Designing a minibinder against a winged helix-turn-helix protein

The target was a winged helix-turn-helix domain-containing protein from Streptomycetaceae, possibly just one domain of a larger protein. Its site combined the chain's first few residues, a short loop running into a helix, and one face of a long helix near the C-terminus.

The target sequence was: MQLTFEVIAETLRERIRSGGLGAGDPLPTQAVLMREFGASSLTVQKAMALLKEDGWAVSRPGKGAFVAHYDHAADDLDGPEATVPVGGTAARVEALELALAEAVQQIADLRGRVEALEPGGGERGH

The starting binder, 66 residues long, was: SEIRMIKLDIRATIYKILIIIYELRLLLSKSPLIKKYLKYQIKKTKKKLDEVYNEADRVDIEAAAQ

A model of the two together, with the target as the first chain:
Amino acid sequence: MQLTFEVIAETLRERIRSGGLGAGDPLPTQAVLMREFGASSLTVQKAMALLKEDGWAVSRPGKGAFVAHYDHAADDLDGPEATVPVGGTAARVEALELALAEAVQQIADLRGRVEALEPGGGERGH
Amino acid sequence: SEIRMIKLDIRATIYKILIIIYELRLLLSKSPLIKKYLKYQIKKTKKKLDEVYNEADRVDIEAAAQ
Repeated sequence: MQLTFEVIAETLRERIRSGGLGAGDPLPTQAVLMREFGASSLTVQKAMALLKEDGWAVSRPGKGAFVAHYDHAADDLDGPEATVPVGGTAARVEALELALAEAVQQIADLRGRVEALEPGGGERGH
Repeated sequence: SEIRMIKLDIRATIYKILIIIYELRLLLSKSPLIKKYLKYQIKKTKKKLDEVYNEADRVDIEAAAQ
């Protein structure tokens, strides 16, 4: 069974390899990817995480995700093993603060989605 | 359905928060024994998060097949 987040990740890698998305270009937003692939937010989130872990994308605080500088790493030898060295304690704390802010935003989004389900429209079942 | 996906999102969010807490504790811990236990808990929780992602993907596939 082919997982949808792997399909999304590979499609984006192909766009990067083919030059459709160049180094430093913004990646499509989560909303765009959800619409394009008919996928849930979790599936898109996983696909984006794979790209970041494998060195295809980087996050910029407050600016979103961008194509990594692939001029040297995204050649015929696809080896996104290049690890960004983990910085010192201050850098690790900053990364945790960013991750926490993202989690808090997800909770707020979930609360809104649940509230949309609670108010019955008063409609009989159709 | 939307309810199934919301439940999965909640579970994923909980695991993400647990990972953040464990990583923060790991950063602050000075005990090698506690560090070893925290690394194990992080790995275990990341595995559980991956299972949630896989389940969400299956729900997407099932919905597309209808």

Binder helix 1 lay mainly along the target's long helix, and helix 2 faced the N-terminal region. Each step edited the binder and was compared with the reference, meaning the best design up to that point. All structures and outcomes here came from computer prediction, and none was checked by experiment.

The first step made Lys16Thr and Asp60Leu. Lys16 had hydrogen-bonded to the target's Gln45, while Asp60 lay against its Ala39 and hydrogen-bonded to Ser40 and Thr43. The variant ranked worse and was dropped. It could not be placed reliably, but threonine probably lacked lysine's reach, and leucine's side chain cannot form hydrogen bonds.

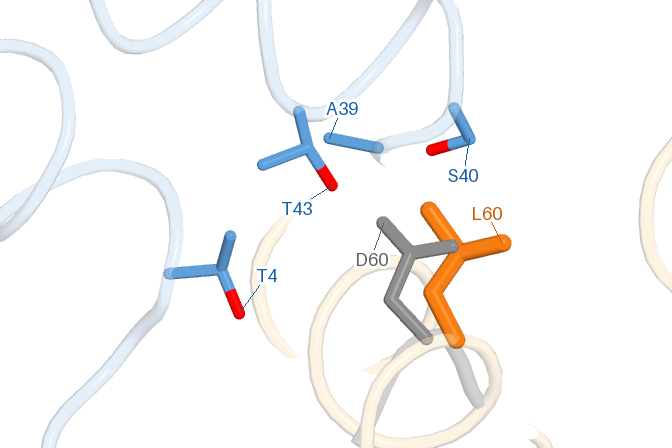
Asp60Leu, laid onto the earlier pose near Ala39, Ser40 and Thr43, with the old side chain gray, the new one orange and target residues blue. These views use one predicted model apiece and draw its polar contacts as dashes; the text goes by what most predictions agree on, which may be fewer bonds.

Next came Leu24Ala and Asp50Met. Leu24 had rested on the target's Leu96, and Asp50 formed a salt bridge with its Lys46. This was a poorer predicted binder, so the reference stayed. Its position was uncertain; a shrunken hydrophobic contact or the missing charge could have been responsible.

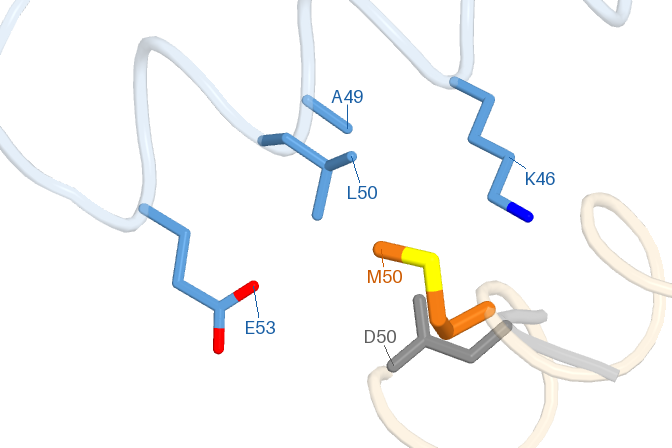
Asp50Met beside the target's Lys46, Ala49 and Leu50.

Leu24Gln and Tyr53Trp changed that same leucine and a tyrosine lying against the target's Leu42 and Lys46. By the model, the result was less likely to bind, and it was discarded. Again no dependable pose emerged. Glutamine may have suited Leu96 poorly, or tryptophan may have been too bulky.

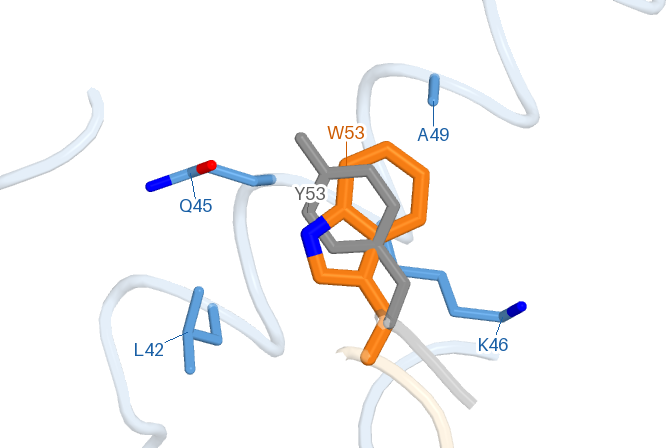
Tyr53Trp near the target's Leu42, Gln45 and Lys46.

Step four combined Ile10Val and Leu27Phe. Ile10 had only grazed the target's Leu110, and Leu27 touched its Thr89 and Arg92. The design ranked about the same and was not kept. Valine settled against Leu110 and phenylalanine additionally reached Val93, but the binder's Glu23 left Leu96, so gains and losses may have cancelled.

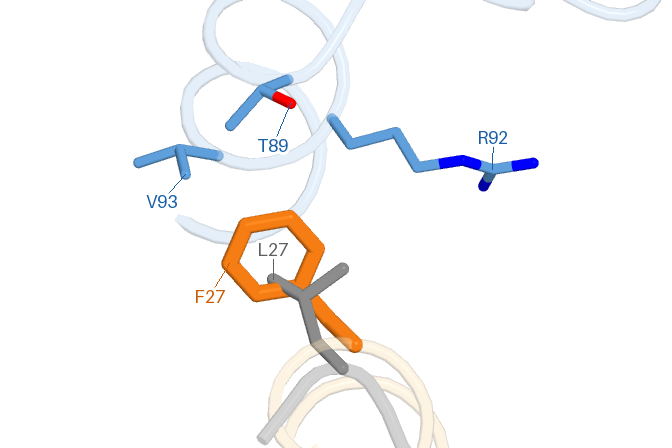
Leu27Phe with the target's Thr89, Arg92 and Val93.

Asp9Glu and Thr13Ile followed. Asp9 had touched the target's Leu42 and Leu110 and paired with Arg113, while Thr13 sat on Ile107. This better predicted binder became the reference. Glu9 retained those contacts and added a hydrogen bond to Ser41, Ile13 covered Gln106 as well as Ile107, and the binder's Ile6 shifted from Arg113 to Leu110. A longer acid and a greasier side chain plausibly fitted this surface, though their contributions could not be separated.

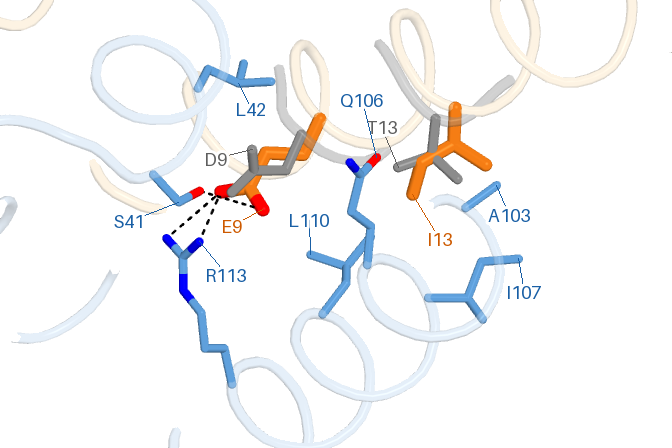
Asp9Glu and Thr13Ile among the target's Ser41, Leu42, Gln106, Ile107, Leu110 and Arg113.

Asp57Gln was tried alone. The aspartate had lain along target residues Leu3 to Phe5, hydrogen-bonding to Thr4 and to the backbone of both Thr4 and Phe5. The edit was predicted to be advantageous and was carried forward. Glutamine touched only Thr4 and Phe5, keeping the Phe5 backbone bond. Fewer contacts do not explain a gain; perhaps a neutral amide was easier to bury than a charge.

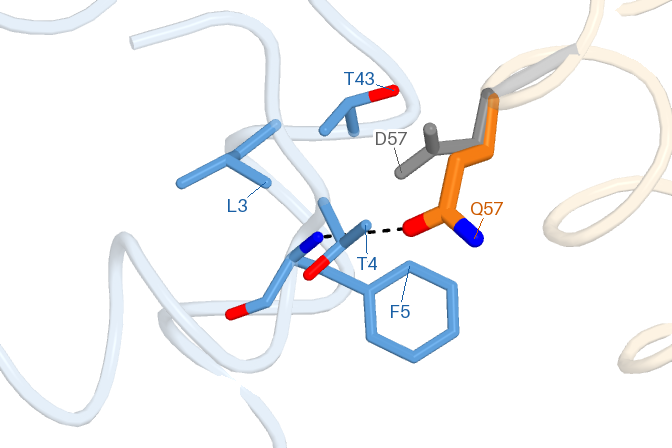
Asp57Gln beside the target's Leu3, Thr4 and Phe5.

Ile6Leu altered a residue by then resting on the target's Leu110 and Val114. It was predicted to be tolerated, with no real gain, and Ile6 stayed. Leucine kept only Val114, suggesting some latitude in hydrophobic shape here.

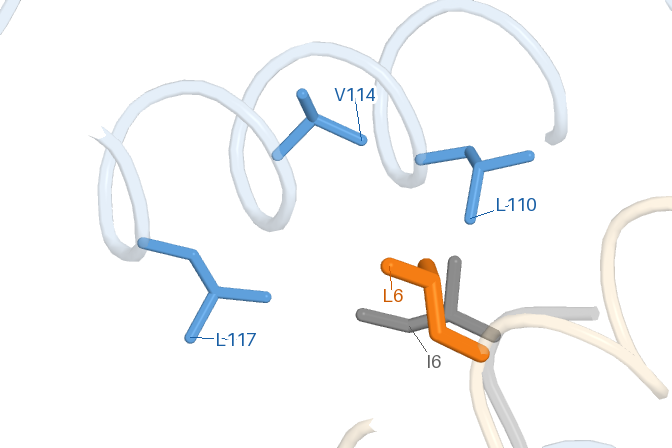
Ile6Leu near the target's Leu110, Val114 and Leu117.

Step eight paired Leu27Ile with Asn54Tyr. Leu27 still touched the target's Thr89 and Arg92, and Asn54 just brushed its Phe5. The design was expected to be a stronger binder, and both edits entered the reference. Ile27 kept only Arg92, while Tyr54 packed against Phe5. That aromatic contact was an appealing explanation, although it was never tested alone.

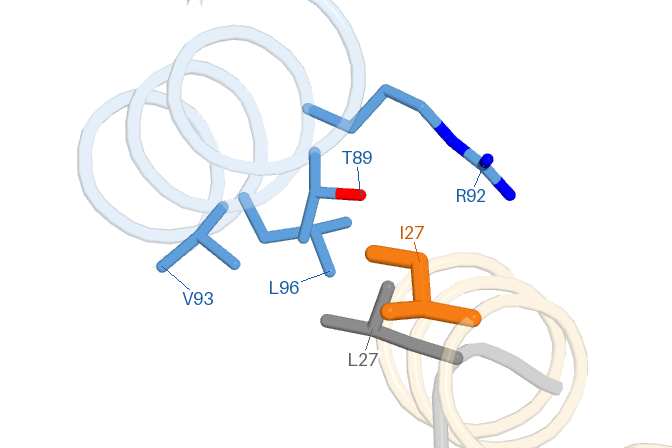
Leu27Ile near the target's Thr89, Arg92 and Val93.

Gln57Asn and Asp60Val then changed the residues hydrogen-bonded to the target's Phe5 backbone and to its Ser40 and Thr43, respectively. The pair ranked far worse and was rejected. No trustworthy arrangement was found, but a shortened amide and a lost carboxylate could each have loosened helix 2.

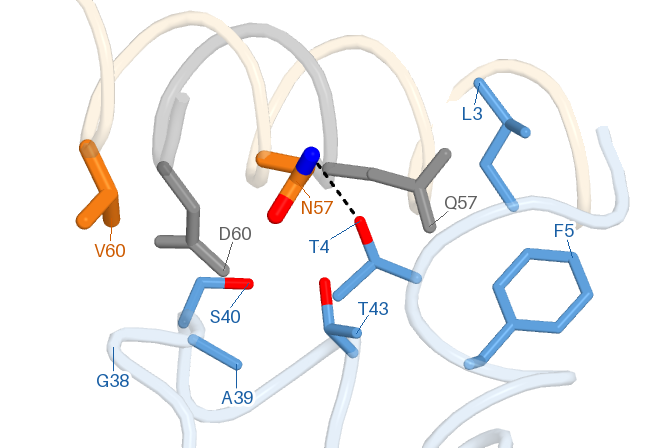
Gln57Asn and Asp60Val near the target's Thr4, Phe5, Ser40 and Thr43.

In Ile6Glu and Ala56Asn, the isoleucine had covered the target's Leu110 and Val114, and the alanine touched its Leu42. The combination was predicted to be severely damaging and was set aside. Asn56 kept Leu42 and gained hydrogen bonds to Ser40 and Thr43, but Glu6 merely skimmed Leu117. Elsewhere, binder Ile61 gained a contact while Glu2, Met5 and Asp60 each lost one. Putting a charge on a hydrophobic patch may have outweighed the new bonds.

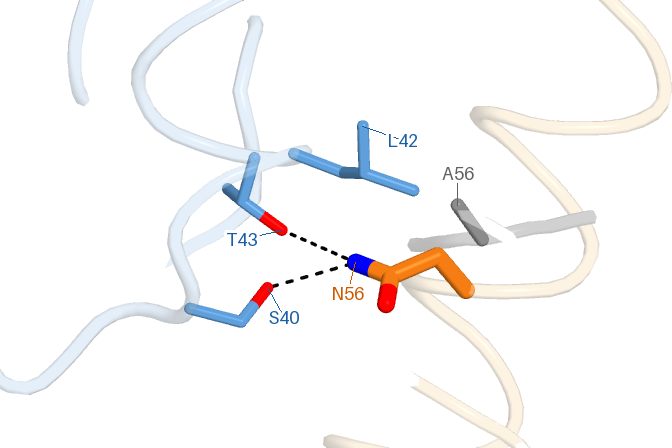
Ala56Asn beside the target's Ser40, Leu42 and Thr43.

Arg11Phe replaced a residue with no lasting target contact. The ranking was essentially unchanged, and arginine was retained. Phenylalanine found no partner either, presumably because the position lay outside the interface.

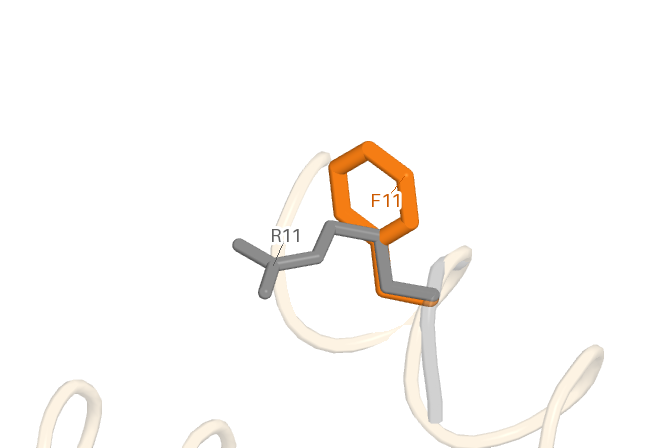
Arg11Phe, with no target residue close enough to draw.

Next, Ile27His and Tyr54Lys changed the side chains resting on the target's Arg92 and Phe5. This gave a much poorer predicted binder, which was not kept. Histidine touched Thr89 and Arg92, whereas lysine lost hold of the target. The loss fitted a role for Tyr54, although histidine might also have contributed.

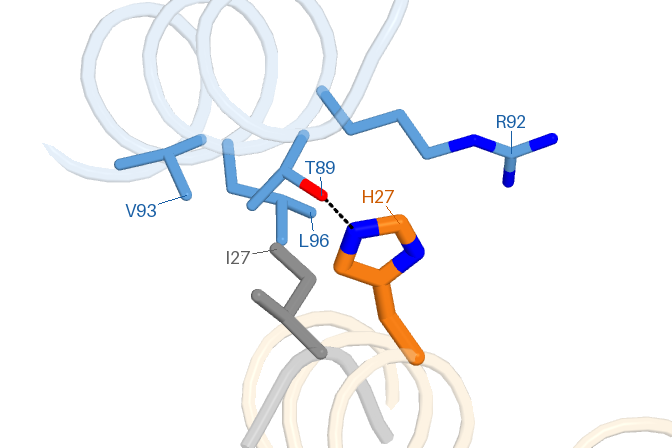
Ile27His with the target's Thr89, Arg92 and Val93.

Step thirteen made Ile17Tyr and Asp60Glu. Ile17 had scarcely reached the target's Ala103, and Asp60 held its Ser40 and Thr43. The model made this variant far less likely to bind, and the reference stood. Yet Tyr17 touched Leu100, Ala103 and Ile107, Glu60 preserved the aspartate's contacts, and only binder Met5's contact with Ser40 disappeared. The contacts offered little explanation; either larger side chain might have strained the fit.

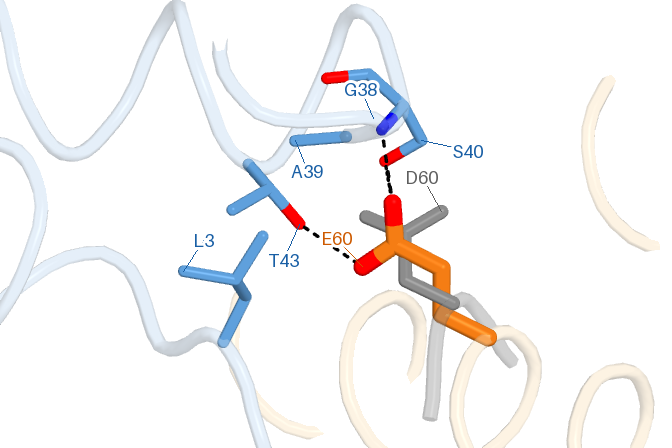
Asp60Glu near the target's Ala39, Ser40 and Thr43.

Asp50Gln and Asp60Trp replaced the acids paired with the target's Lys46 and with its Ser40 and Thr43. A much weaker binder was expected, and neither edit was adopted. The pose was unresolved, but glutamine cannot make a salt bridge, and tryptophan may have crowded the loop.

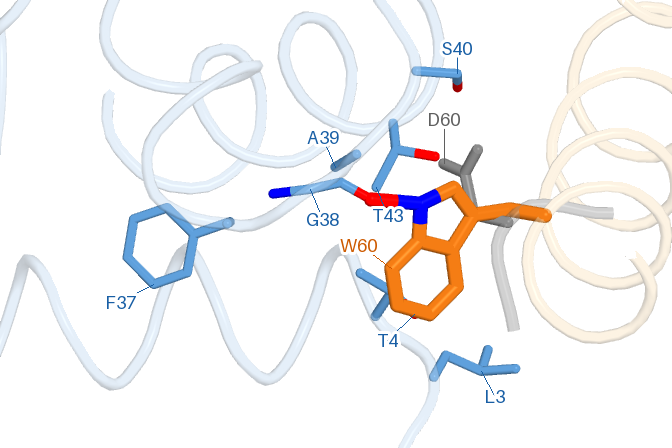
Asp60Trp near the target's Ala39, Ser40 and Thr43.

Met5Phe and Glu23Asp involved residues touching the target's Ser40 and Leu96, respectively. The design ranked worse and was dropped. Both contacts persisted, leaving the cause unclear, though aspartate generally favors helices less than glutamate does.

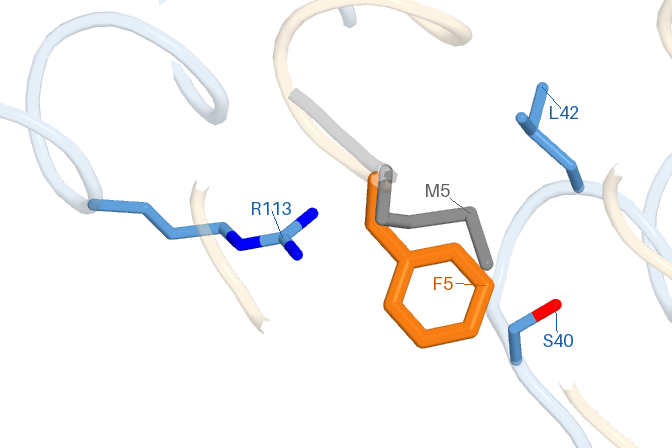
Met5Phe near the target's Ser40, Leu42 and Arg113.

Then came Glu2Pro and Leu26Asp. Glu2 now lay against the target's Leu117, and Leu26 had no stable partner. The variant ranked better and took over as the reference. Proline kept Leu117, while both Asp26 and the binder's Glu23 formed salt bridges with the target's Arg92. This acidic pair may have helped, as might proline, which often suits the start of a helix.

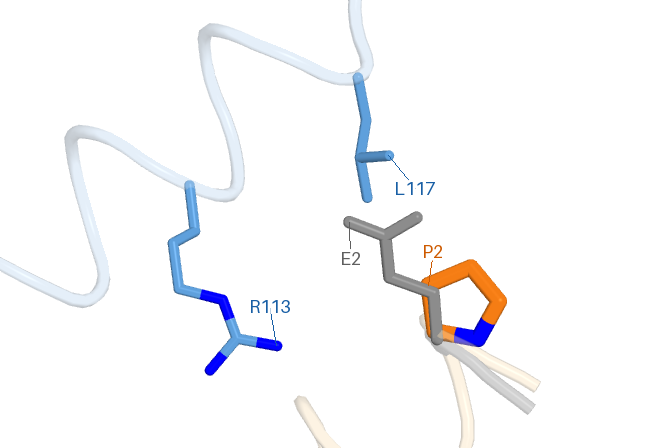
Glu2Pro beside the target's Arg113 and Leu117.

Glu23Gln and Asp60Tyr changed one acid that paired with the target's Arg92 and touched Leu96, and another that lay against Leu3 and Ala39 while bonding to Ser40 and Thr43. The edits were predicted to be highly damaging and were discarded. Gln23 kept Leu96 without the salt bridge, and Tyr60 touched Gly38, Ala39 and Ser40 without hydrogen bonds. Binder Leu24 regained Leu96, but Gln57 lost Phe5. Losing polar anchors on both helices probably explained the drop.

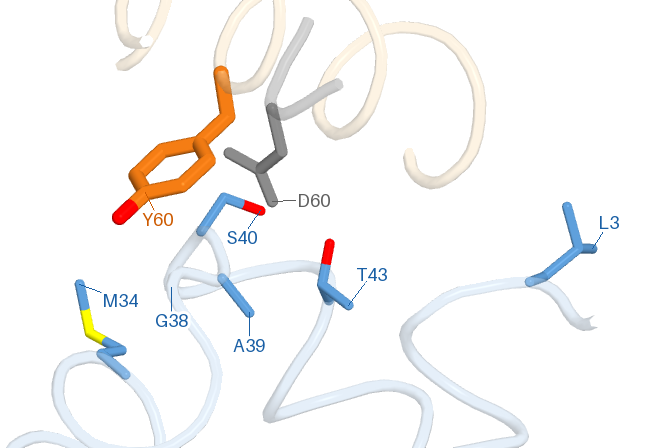
Asp60Tyr near the target's Gly38, Ala39, Ser40 and Thr43.

The best design overall was therefore the one from step sixteen, carrying Glu2Pro, Asp9Glu, Thr13Ile, Leu26Asp, Leu27Ile, Asn54Tyr and Asp57Gln. It ranked far better than the start, with a confidently predicted interface.

Its sequence was: SPIRMIKLEIRAIIYKILIIIYELRDILSKSPLIKKYLKYQIKKTKKKLDEVYYEAQRVDIEAAAQ

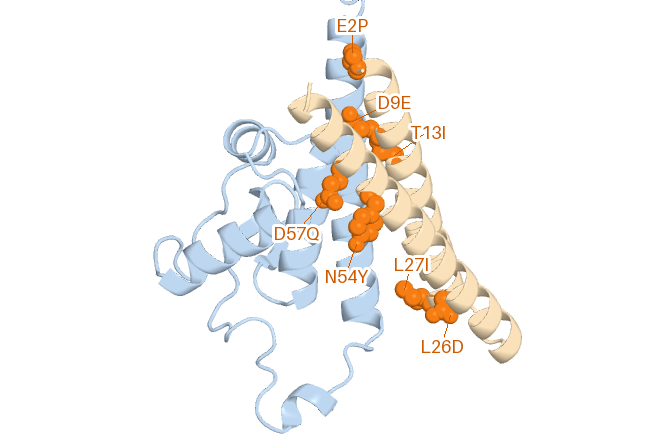
The final complex, with the target pale blue, the binder pale orange and the side chains changed from the start as orange spheres.

So what did this target want? Along its long helix, the predictions favored a hydrophobic stripe of binder residues, Ile6, Ile10, Ile13 and Ile20, covering the target from Val114 back to Ala99. Acids flanked that stripe, with binder Glu9 meeting Arg113, and Glu23 and Asp26 meeting Arg92. Between them, binder Lys16 reached Gln45 and Gln106.

On helix 2, the predictions favored an acid at position 50 for the target's Lys46, tyrosines at 53 and 54 for Leu42 and Phe5, glutamine at 57 for the Phe5 backbone, and aspartate at 60 for Ser40 and Thr43. Every design that replaced Asp60 ranked worse, even with glutamate, although each carried a second edit. With that same caveat about paired edits, the predictions argued against a charge at binder positions 6 or 54, bulk at 17, a small or polar residue at 24, and neutralizing the acids at 23 or 50.